Substitutions in a minibinder against a Cypriniformes Ig-like domain-containing protein

The target is an Ig-like domain-containing protein from Cypriniformes, possibly a single domain of it: MVSRHFITITVLYFLLSSGTEATSLVYVSVDVVPVAGHPEVILATCKTSRMKPAAEVSWNLGDLSDSVKVSTNTVKHLDGTFTATSNLIATPTIQMNQQLVQCVIRHAAMKEKLEVDHKIIVHYPPQLVFVTPFKNHANAEVYQCEADANPAATHFSWHSTHQTIPNDVIKTEGNKLYFLKLTSELNGLYTCEASNEYGTGIGSLYWKKGEKTEDYHSEL

The starting minibinder is: MDFDEAEPEVKVWPDTKEAEIIIELKTGVFIKFFPYKDEEDFEDKLIKYAKKAIEEDKKEEENQ

Folding the sequences together gives this model.
Amino acid sequence: MVSRHFITITVLYFLLSSGTEATSLVYVSVDVVPVAGHPEVILATCKTSRMKPAAEVSWNLGDLSDSVKVSTNTVKHLDGTFTATSNLIATPTIQMNQQLVQCVIRHAAMKEKLEVDHKIIVHYPPQLVFVTPFKNHANAEVYQCEADANPAATHFSWHSTHQTIPNDVIKTEGNKLYFLKLTSELNGLYTCEASNEYGTGIGSLYWKKGEKTEDYHSEL
Amino acid sequence: MDFDEAEPEVKVWPDTKEAEIIIELKTGVFIKFFPYKDEEDFEDKLIKYAKKAIEEDKKEEENQ
Repeated sequence: MVSRHFITITVLYFLLSSGTEATSLVYVSVDVVPVAGHPEVILATCKTSRMKPAAEVSWNLGDLSDSVKVSTNTVKHLDGTFTATSNLIATPTIQMNQQLVQCVIRHAAMKEKLEVDHKIIVHYPPQLVFVTPFKNHANAEVYQCEADANPAATHFSWHSTHQTIPNDVIKTEGNKLYFLKLTSELNGLYTCEASNEYGTGIGSLYWKKGEKTEDYHSEL
Repeated sequence: MDFDEAEPEVKVWPDTKEAEIIIELKTGVFIKFFPYKDEEDFEDKLIKYAKKAIEEDKKEEENQ
């Protein structure tokens, strides 16, 4: 089954120059969400359409200024209007995810520049996976597997050094691991594999009966 | 006319060439889902629906 993917774009400004009709557009778009570690791609495109004369397009890149290239192109159409297109191009990295950039547009018809905010989104596999306490009860303990990934991890699998454990003793449910009976026979290593469509990450818990529940916060 | 901007939110499905525009206006929210053939048609329809939304908002405002 093929899931439907969409990309949200920001369309901030319409220039209405002829009464009842909108005649110009400014927007930032993304064709394909970049994936960290893939070859050089377009991170985002800022486009001004149907302008007369052509707009000047630039970027405020903040922390990205040393890691991206900017490629700008202007086209004149048969109706005398112009399209100016500016691409941010880079080898995508995890560090680029969530970085804020601005497309800056200047045009002779405008009193002030326009600044179009855009948040760079980069997809990446789980890169930090760890198992932490979630809930503790008198006779039960619950742990959760957490992963840093984009998109968020949706598949979790648990493994242990014990091969045959009944579901009424240890239960798994999504990113949760339940110790339903607290016995020293369960002492051992428990691993979580967290996955998204870009890869898998692994986190571990060494569980021992009677350890760490009282001292959880003092180890932070 | 000036830069009297509605700040629309636009979702785009490039694989099926469909889009959805959502515009928050003084009198309410305008939502339109539409197919497009190419980038020029996409832009034409964005302008068309933005203008329609503004016109409908003005009519509703006059009735208040």

Every structure and outcome described here comes from a computed prediction of the interface, not from measurement.

What does Phe33Arg do in the binder's third strand, where Phe33 has no steady contact with the target? Predicted affinity holds level, and the starting design remains the baseline, the best design so far. Arg33 also finds no partner, probably because this position lies away from the interface.

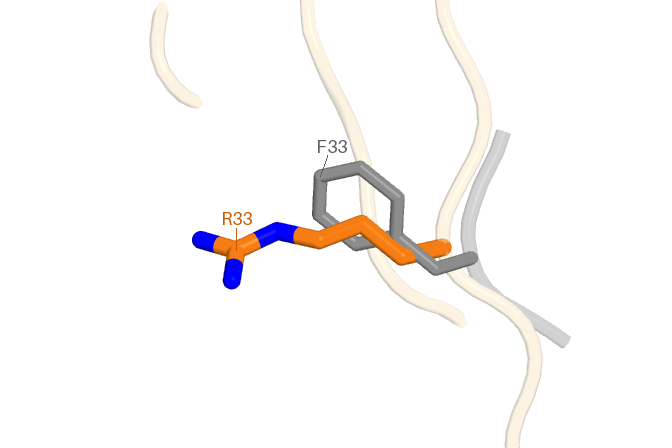
Phe33Arg, with the old side chain gray and the new one orange; target residues, blue in close-ups, are too distant to appear here. Here and below, any dashes link polar atoms that lie close in one sampled model; some don't hold up in repeat predictions, and the text doesn't count them.

How does the binder fare with Glu5Tyr, Trp13Tyr and Glu61Lys, given that Trp13 rests against target Arg4 and Phe6 while neither glutamate has a steady partner? The set is predicted to be tolerated, and the baseline stands. Tyr13 keeps the same neighbors, suggesting that a smaller ring suffices. Tyr5 reaches target Leu12 and Phe14 with no net benefit, and Lys61 stays free.

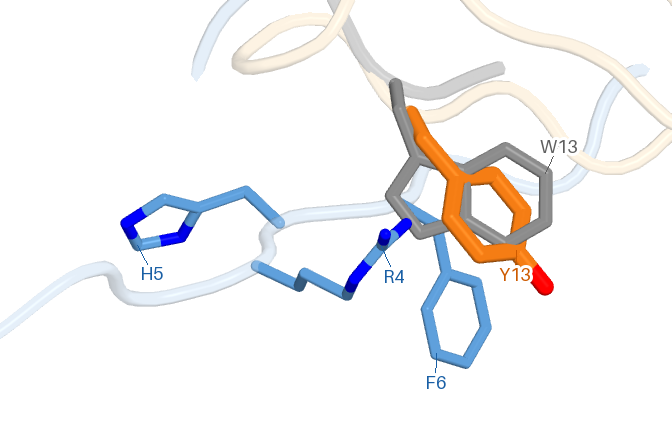
Trp13Tyr with target Arg4, His5 and Phe6.

What follows from Pro8Phe in the binder's first strand, where the proline touches target Val11? Predicted affinity rises, and this design becomes the baseline. Phe8 forms a backbone hydrogen bond with target Val11 and lies against both Val11 and Tyr13, while binder Asp4 gains a backbone bond to target Leu15. Proline lacks the amide hydrogen used in strand pairing, so replacing it probably lets the two chains pair further.

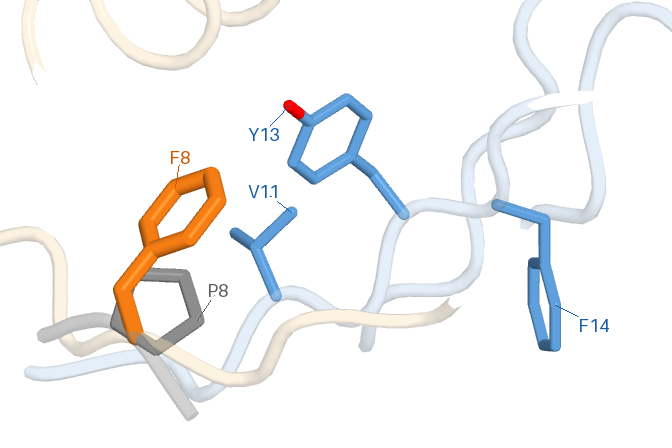
Pro8Phe with target Val11, Tyr13 and Phe14.

What happens when Lys11Trp, Phe42Leu and Glu43Tyr come together? Binder Lys11 touches target Phe6, and in the binder's helix Phe42 meets target Ile9 and Tyr27. Its neighbor Glu43 lies against target Leu25, hydrogen bonds to Tyr27 and Ser49, and forms a salt bridge with Lys47. The result is a far poorer predicted binder and is dropped. It cannot be placed reliably on the target, so its contacts are unknown. Losing the glutamate's polar network is a plausible cause, though no substitution is tested alone.

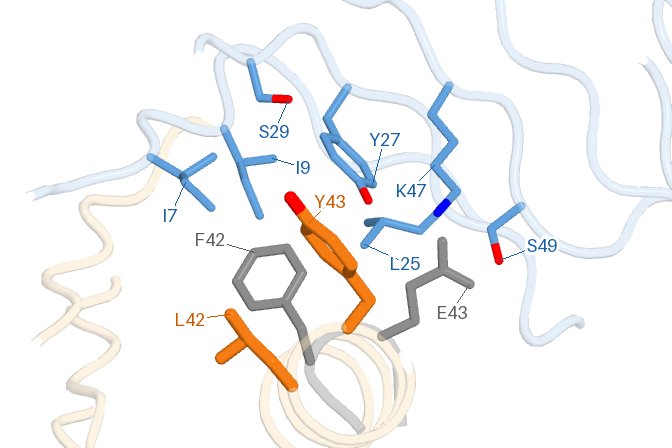
Glu43Tyr and Phe42Leu with target residues including Ile9, Tyr27, Lys47 and Ser49.

What comes of Val12Met with Phe42Ile? Binder Val12 pairs with the backbone of target Ile7 and touches Ile9, while binder Phe42 sits against target Ile9 and Tyr27. Predicted affinity falls, so the baseline is kept. Met12 preserves the valine's contacts, but Ile42 holds none steadily. The shorter, branched side chain probably cannot reach as far as the ring, although the methionine may also contribute.

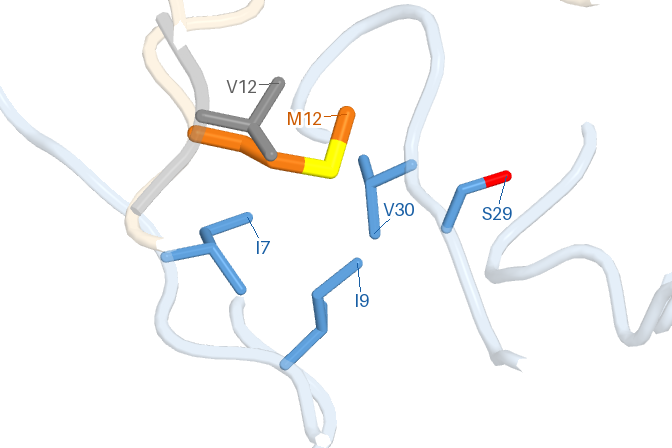
Val12Met with target Ile7, Ile9, Ser29 and Val30.

What is the effect of Glu9Tyr, Glu40Gln and Ile54Gly? In the binder's first strand Glu9 touches target Thr8; in its helix Glu40 has no steady partner and Ile54 meets target Tyr13. Predicted affinity is about the same, and nothing is carried forward. Tyr9 shifts to target Thr10, Gln40 grazes target Arg50, and Gly54 loses contact. These contacts may be peripheral, or the changes may offset each other.

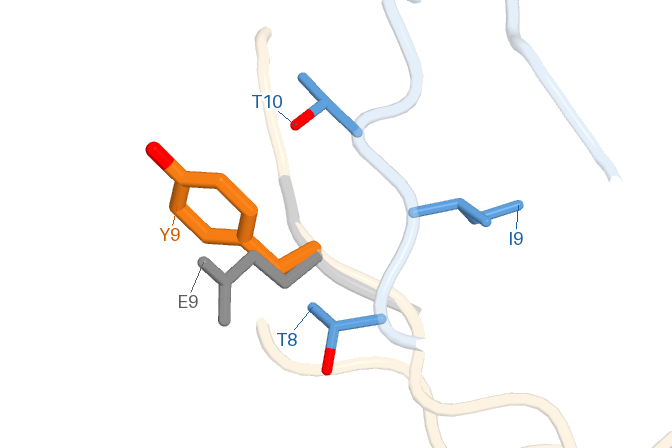
Glu9Tyr with target Thr8, Ile9 and Thr10.

How do Asp2Ser, Glu5Met and Ala6Ile play out near the binder's N-terminus? Its Asp2 only brushes target Leu15 through Ser17, its Glu5 touches target Phe14, and its Ala6 both touches target Tyr13 and bonds to that residue's backbone. This is a better predicted binder, and all three enter the baseline. Ser2 hydrogen bonds to target Ser17 through backbone and side chain, Met5 spans target Leu12 and Phe14, and Ile6 keeps only the backbone bond. Isoleucine's preference for strands and the added contacts may together steady this stretch, but their shares cannot be separated.

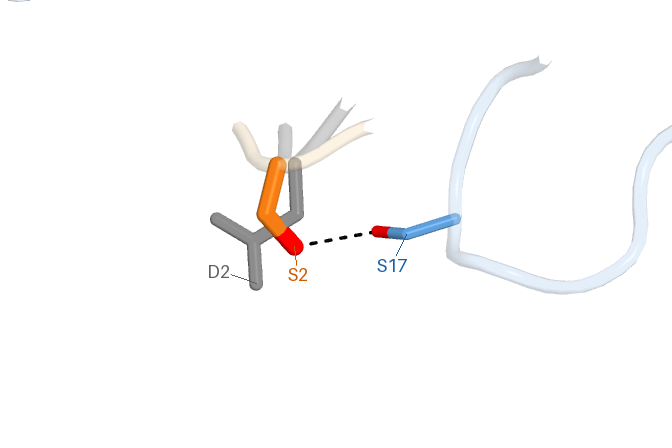
Asp2Ser with target Ser17.

What about Phe42Tyr, Ile47Leu and Ala50Leu along the binder's helix? Phe42 contacts target Ile9 and Tyr27, Ile47 contacts target Tyr13 and Leu25, and Ala50 also meets that Tyr13. The combination is predicted to be damaging and is set aside. Both leucines keep the old partners, but binder Tyr42 and Val10 no longer rest against target Ile9, and binder Ser2 loses some bonding to target Ser17. The added hydroxyl may suit the nonpolar surroundings of Ile9 poorly, though the trial does not isolate it.

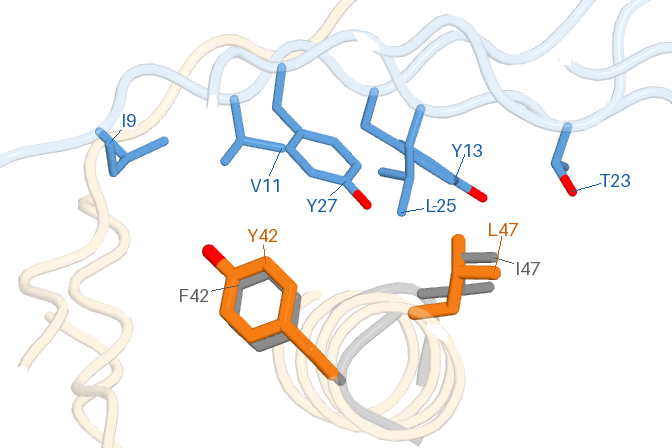
Ile47Leu and Phe42Tyr with target residues including Ile9, Tyr13, Leu25 and Tyr27.

What does Thr16Glu do in a binder loop where the threonine just grazes target Arg4? Predicted affinity is essentially unchanged, and the baseline stays. Glu16 leans on the arginine without forming a salt bridge, which may be why the opposite charges bring no gain.

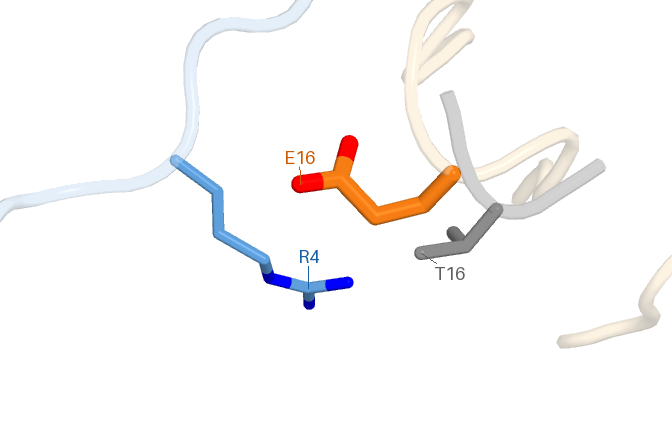
Thr16Glu with target Arg4.

How does the design respond to Leu46Ala and Ala50Arg in its helix, where Leu46 sits against target Val11 and Leu25, and Ala50 against target Tyr13? Predicted affinity falls sharply, and neither is kept. Ala46 has no steady contact, Arg50 of the binder hardly reaches target Tyr13, and binder Ile54 loses that tyrosine. A gap in the hydrophobic packing, a long charged side chain beside it, or both could be responsible.

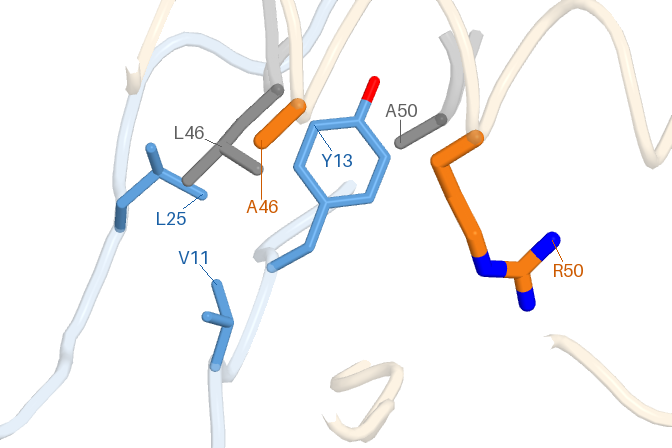
Leu46Ala and Ala50Arg with target Val11, Tyr13 and Leu25.

What results from Ser2Asn, Phe8Pro and Lys11Ile? Binder Ser2 bonds to target Ser17, Phe8 pairs with target Val11 and touches Tyr13, and binder Lys11 meets target Phe6. The design is a poorer predicted binder, leaving the baseline in place. Ile11 keeps its partner, Asn2 merely brushes target Leu15, and Pro8 touches target Val11 without the backbone bond. Although the other substitutions may matter, this mirrors the earlier Pro8Phe trial and points to interrupted strand pairing.

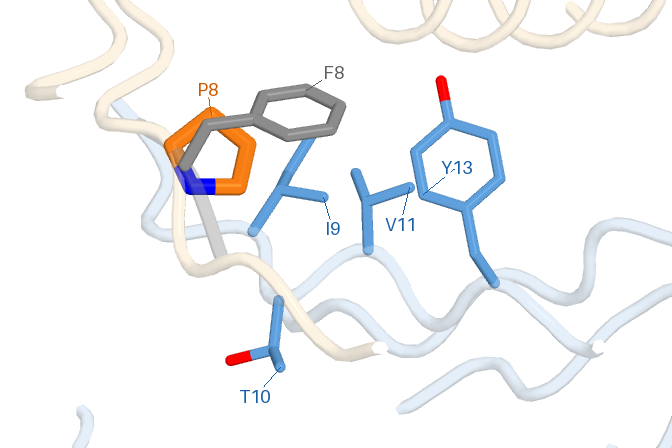
Phe8Pro with target Ile9, Thr10, Val11 and Tyr13.

What does Ser2Glu do alone, given that the binder's serine bonds to target Ser17 through both backbone and side chain? It is predicted to be tolerated, but is not adopted. Glu2 retains the backbone bonds, so the bond from the serine hydroxyl appears dispensable.

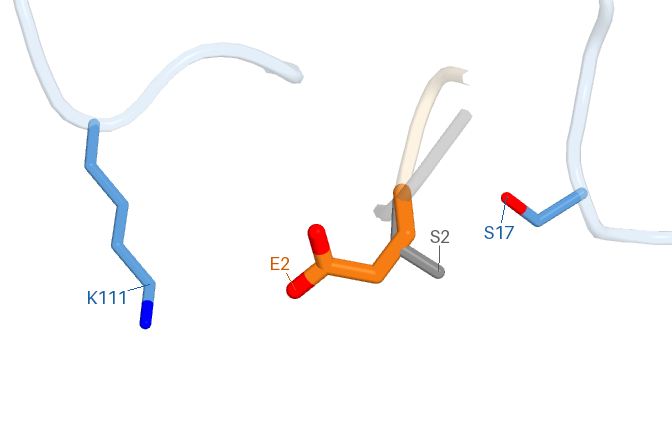
Ser2Glu with target Ser17 and Lys111.

And what of Ser2Gln, at the same contact with target Ser17? Predicted affinity again holds steady, and serine stays in the baseline. Gln2 keeps just the bond between the two backbones, suggesting that this loop position needs no particular side chain.

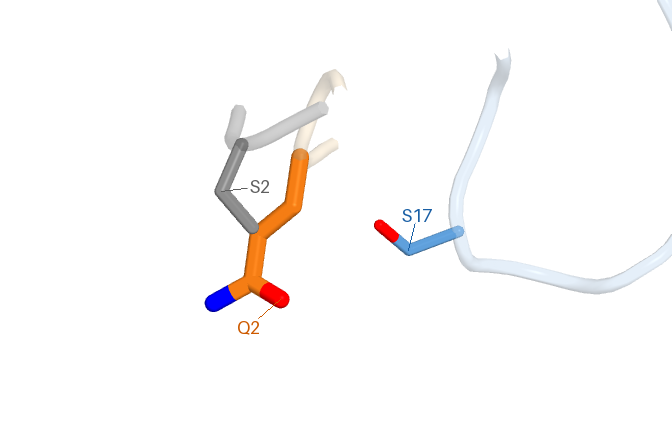
Ser2Gln with target Ser17.

Where do Met5Gly and Ala50Leu lead, when binder Met5 lies across target Leu12 and Phe14, and binder Ala50 touches target Tyr13? The design is a comparable predicted binder, and the baseline is retained. Gly5 only skims target Tyr13 and Phe14, while Leu50 keeps the tyrosine contact. Binder Phe3 now reaches target Leu12, so the methionine's packing may be either minor or replaceable.

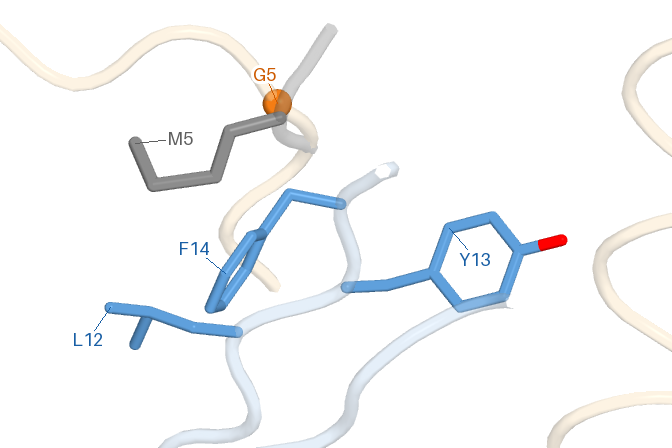
Met5Gly with target Leu12, Tyr13 and Phe14.

What do Phe8Met and Glu43Trp do together? Binder Phe8 pairs with target Val11 and touches Tyr13, while binder Glu43 engages target Leu25, Tyr27, Ser49 and Lys47. The pair is predicted to be severely damaging and is discarded. Met8 keeps its hold on target Val11 but loses Tyr13. Trp43 still lies against target Leu25 and Tyr27, but the hydrogen bonds and salt bridge vanish. Both trials that replace Glu43 fare very poorly, which suggests that bulk cannot stand in for its carboxylate, though neither changes it alone.

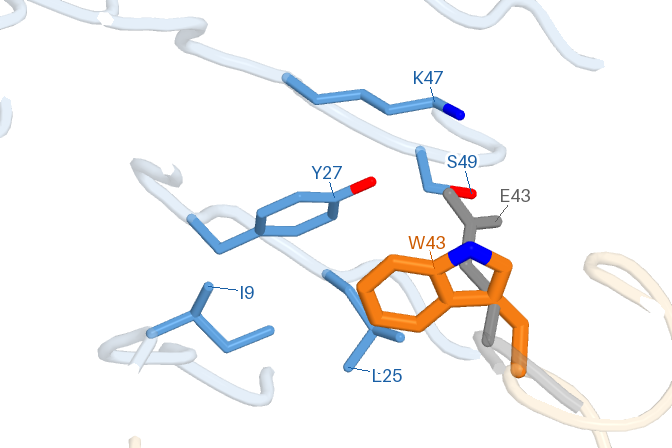
Glu43Trp with target Ile9, Leu25, Tyr27, Lys47 and Ser49.

How does the binder fare with Phe3Asp and Lys51Glu? Its loop residue Phe3 rests on target Phe14, Leu16 and Ala109, and its helix residue Lys51 lightly brushes target Tyr13, Glu21 and Thr23. The pair is predicted to be advantageous and joins the baseline. Asp3 has no steady contact, Glu51 only grazes target Tyr13 and Thr23, and the binder's first two residues lose contacts. Meanwhile binder Met5 gains target Leu114, and binder Ile47 gains target Arg50. These contacts do not clearly explain the gain, and neither substitution can be credited alone.

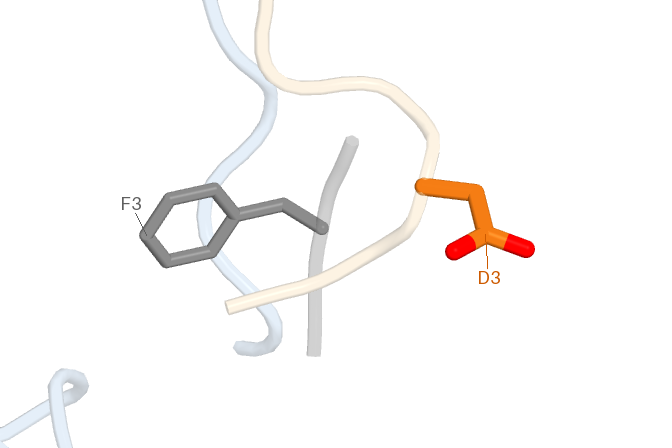
Phe3Asp, with the old binder laid onto the new pose and no target residue near enough to draw.

That design is the best overall. It carries Asp2Ser, Phe3Asp, Glu5Met, Ala6Ile, Pro8Phe and Lys51Glu, and is a far better predicted binder than the start, with a confidently modelled interface.

Its sequence is: MSDDMIEFEVKVWPDTKEAEIIIELKTGVFIKFFPYKDEEDFEDKLIKYAEKAIEEDKKEEENQ

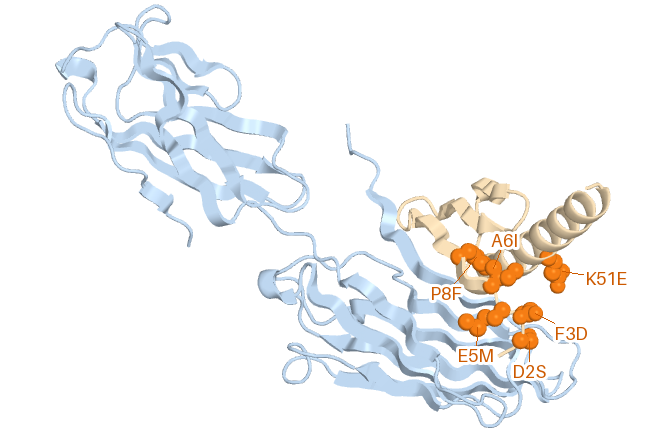
The whole final complex, with the target pale blue, the binder pale orange and the side chains that differ from the start as orange spheres.

Against this target, the predictions favor an unbroken binder strand whose positions 6, 8, 10 and 12 pair with the backbones of target Tyr13, Val11, Ile9 and Ile7. The clearest evidence is at position 8, where phenylalanine supplies both an amide hydrogen and a hydrophobic side chain.

On the binder's helix, they favor Phe42 against target Ile9 and Tyr27, a hydrophobic residue such as Leu46 against target Val11 and Leu25, and a nonpolar residue at position 50 beside target Tyr13. They also favor the carboxylate of binder Glu43 facing target Tyr27, Ser49 and Lys47. These helix preferences are inferred from combined substitutions. Binder positions 2, 5, 13 and 16 allow some variety, and acidic residues at 3 and 51 are favored as a pair.

The changes to avoid in the binder, as far as the predictions show, are proline at 8, an aliphatic or hydroxyl-bearing replacement at 42, an aromatic at 43, and a small residue at 46 combined with arginine at 50.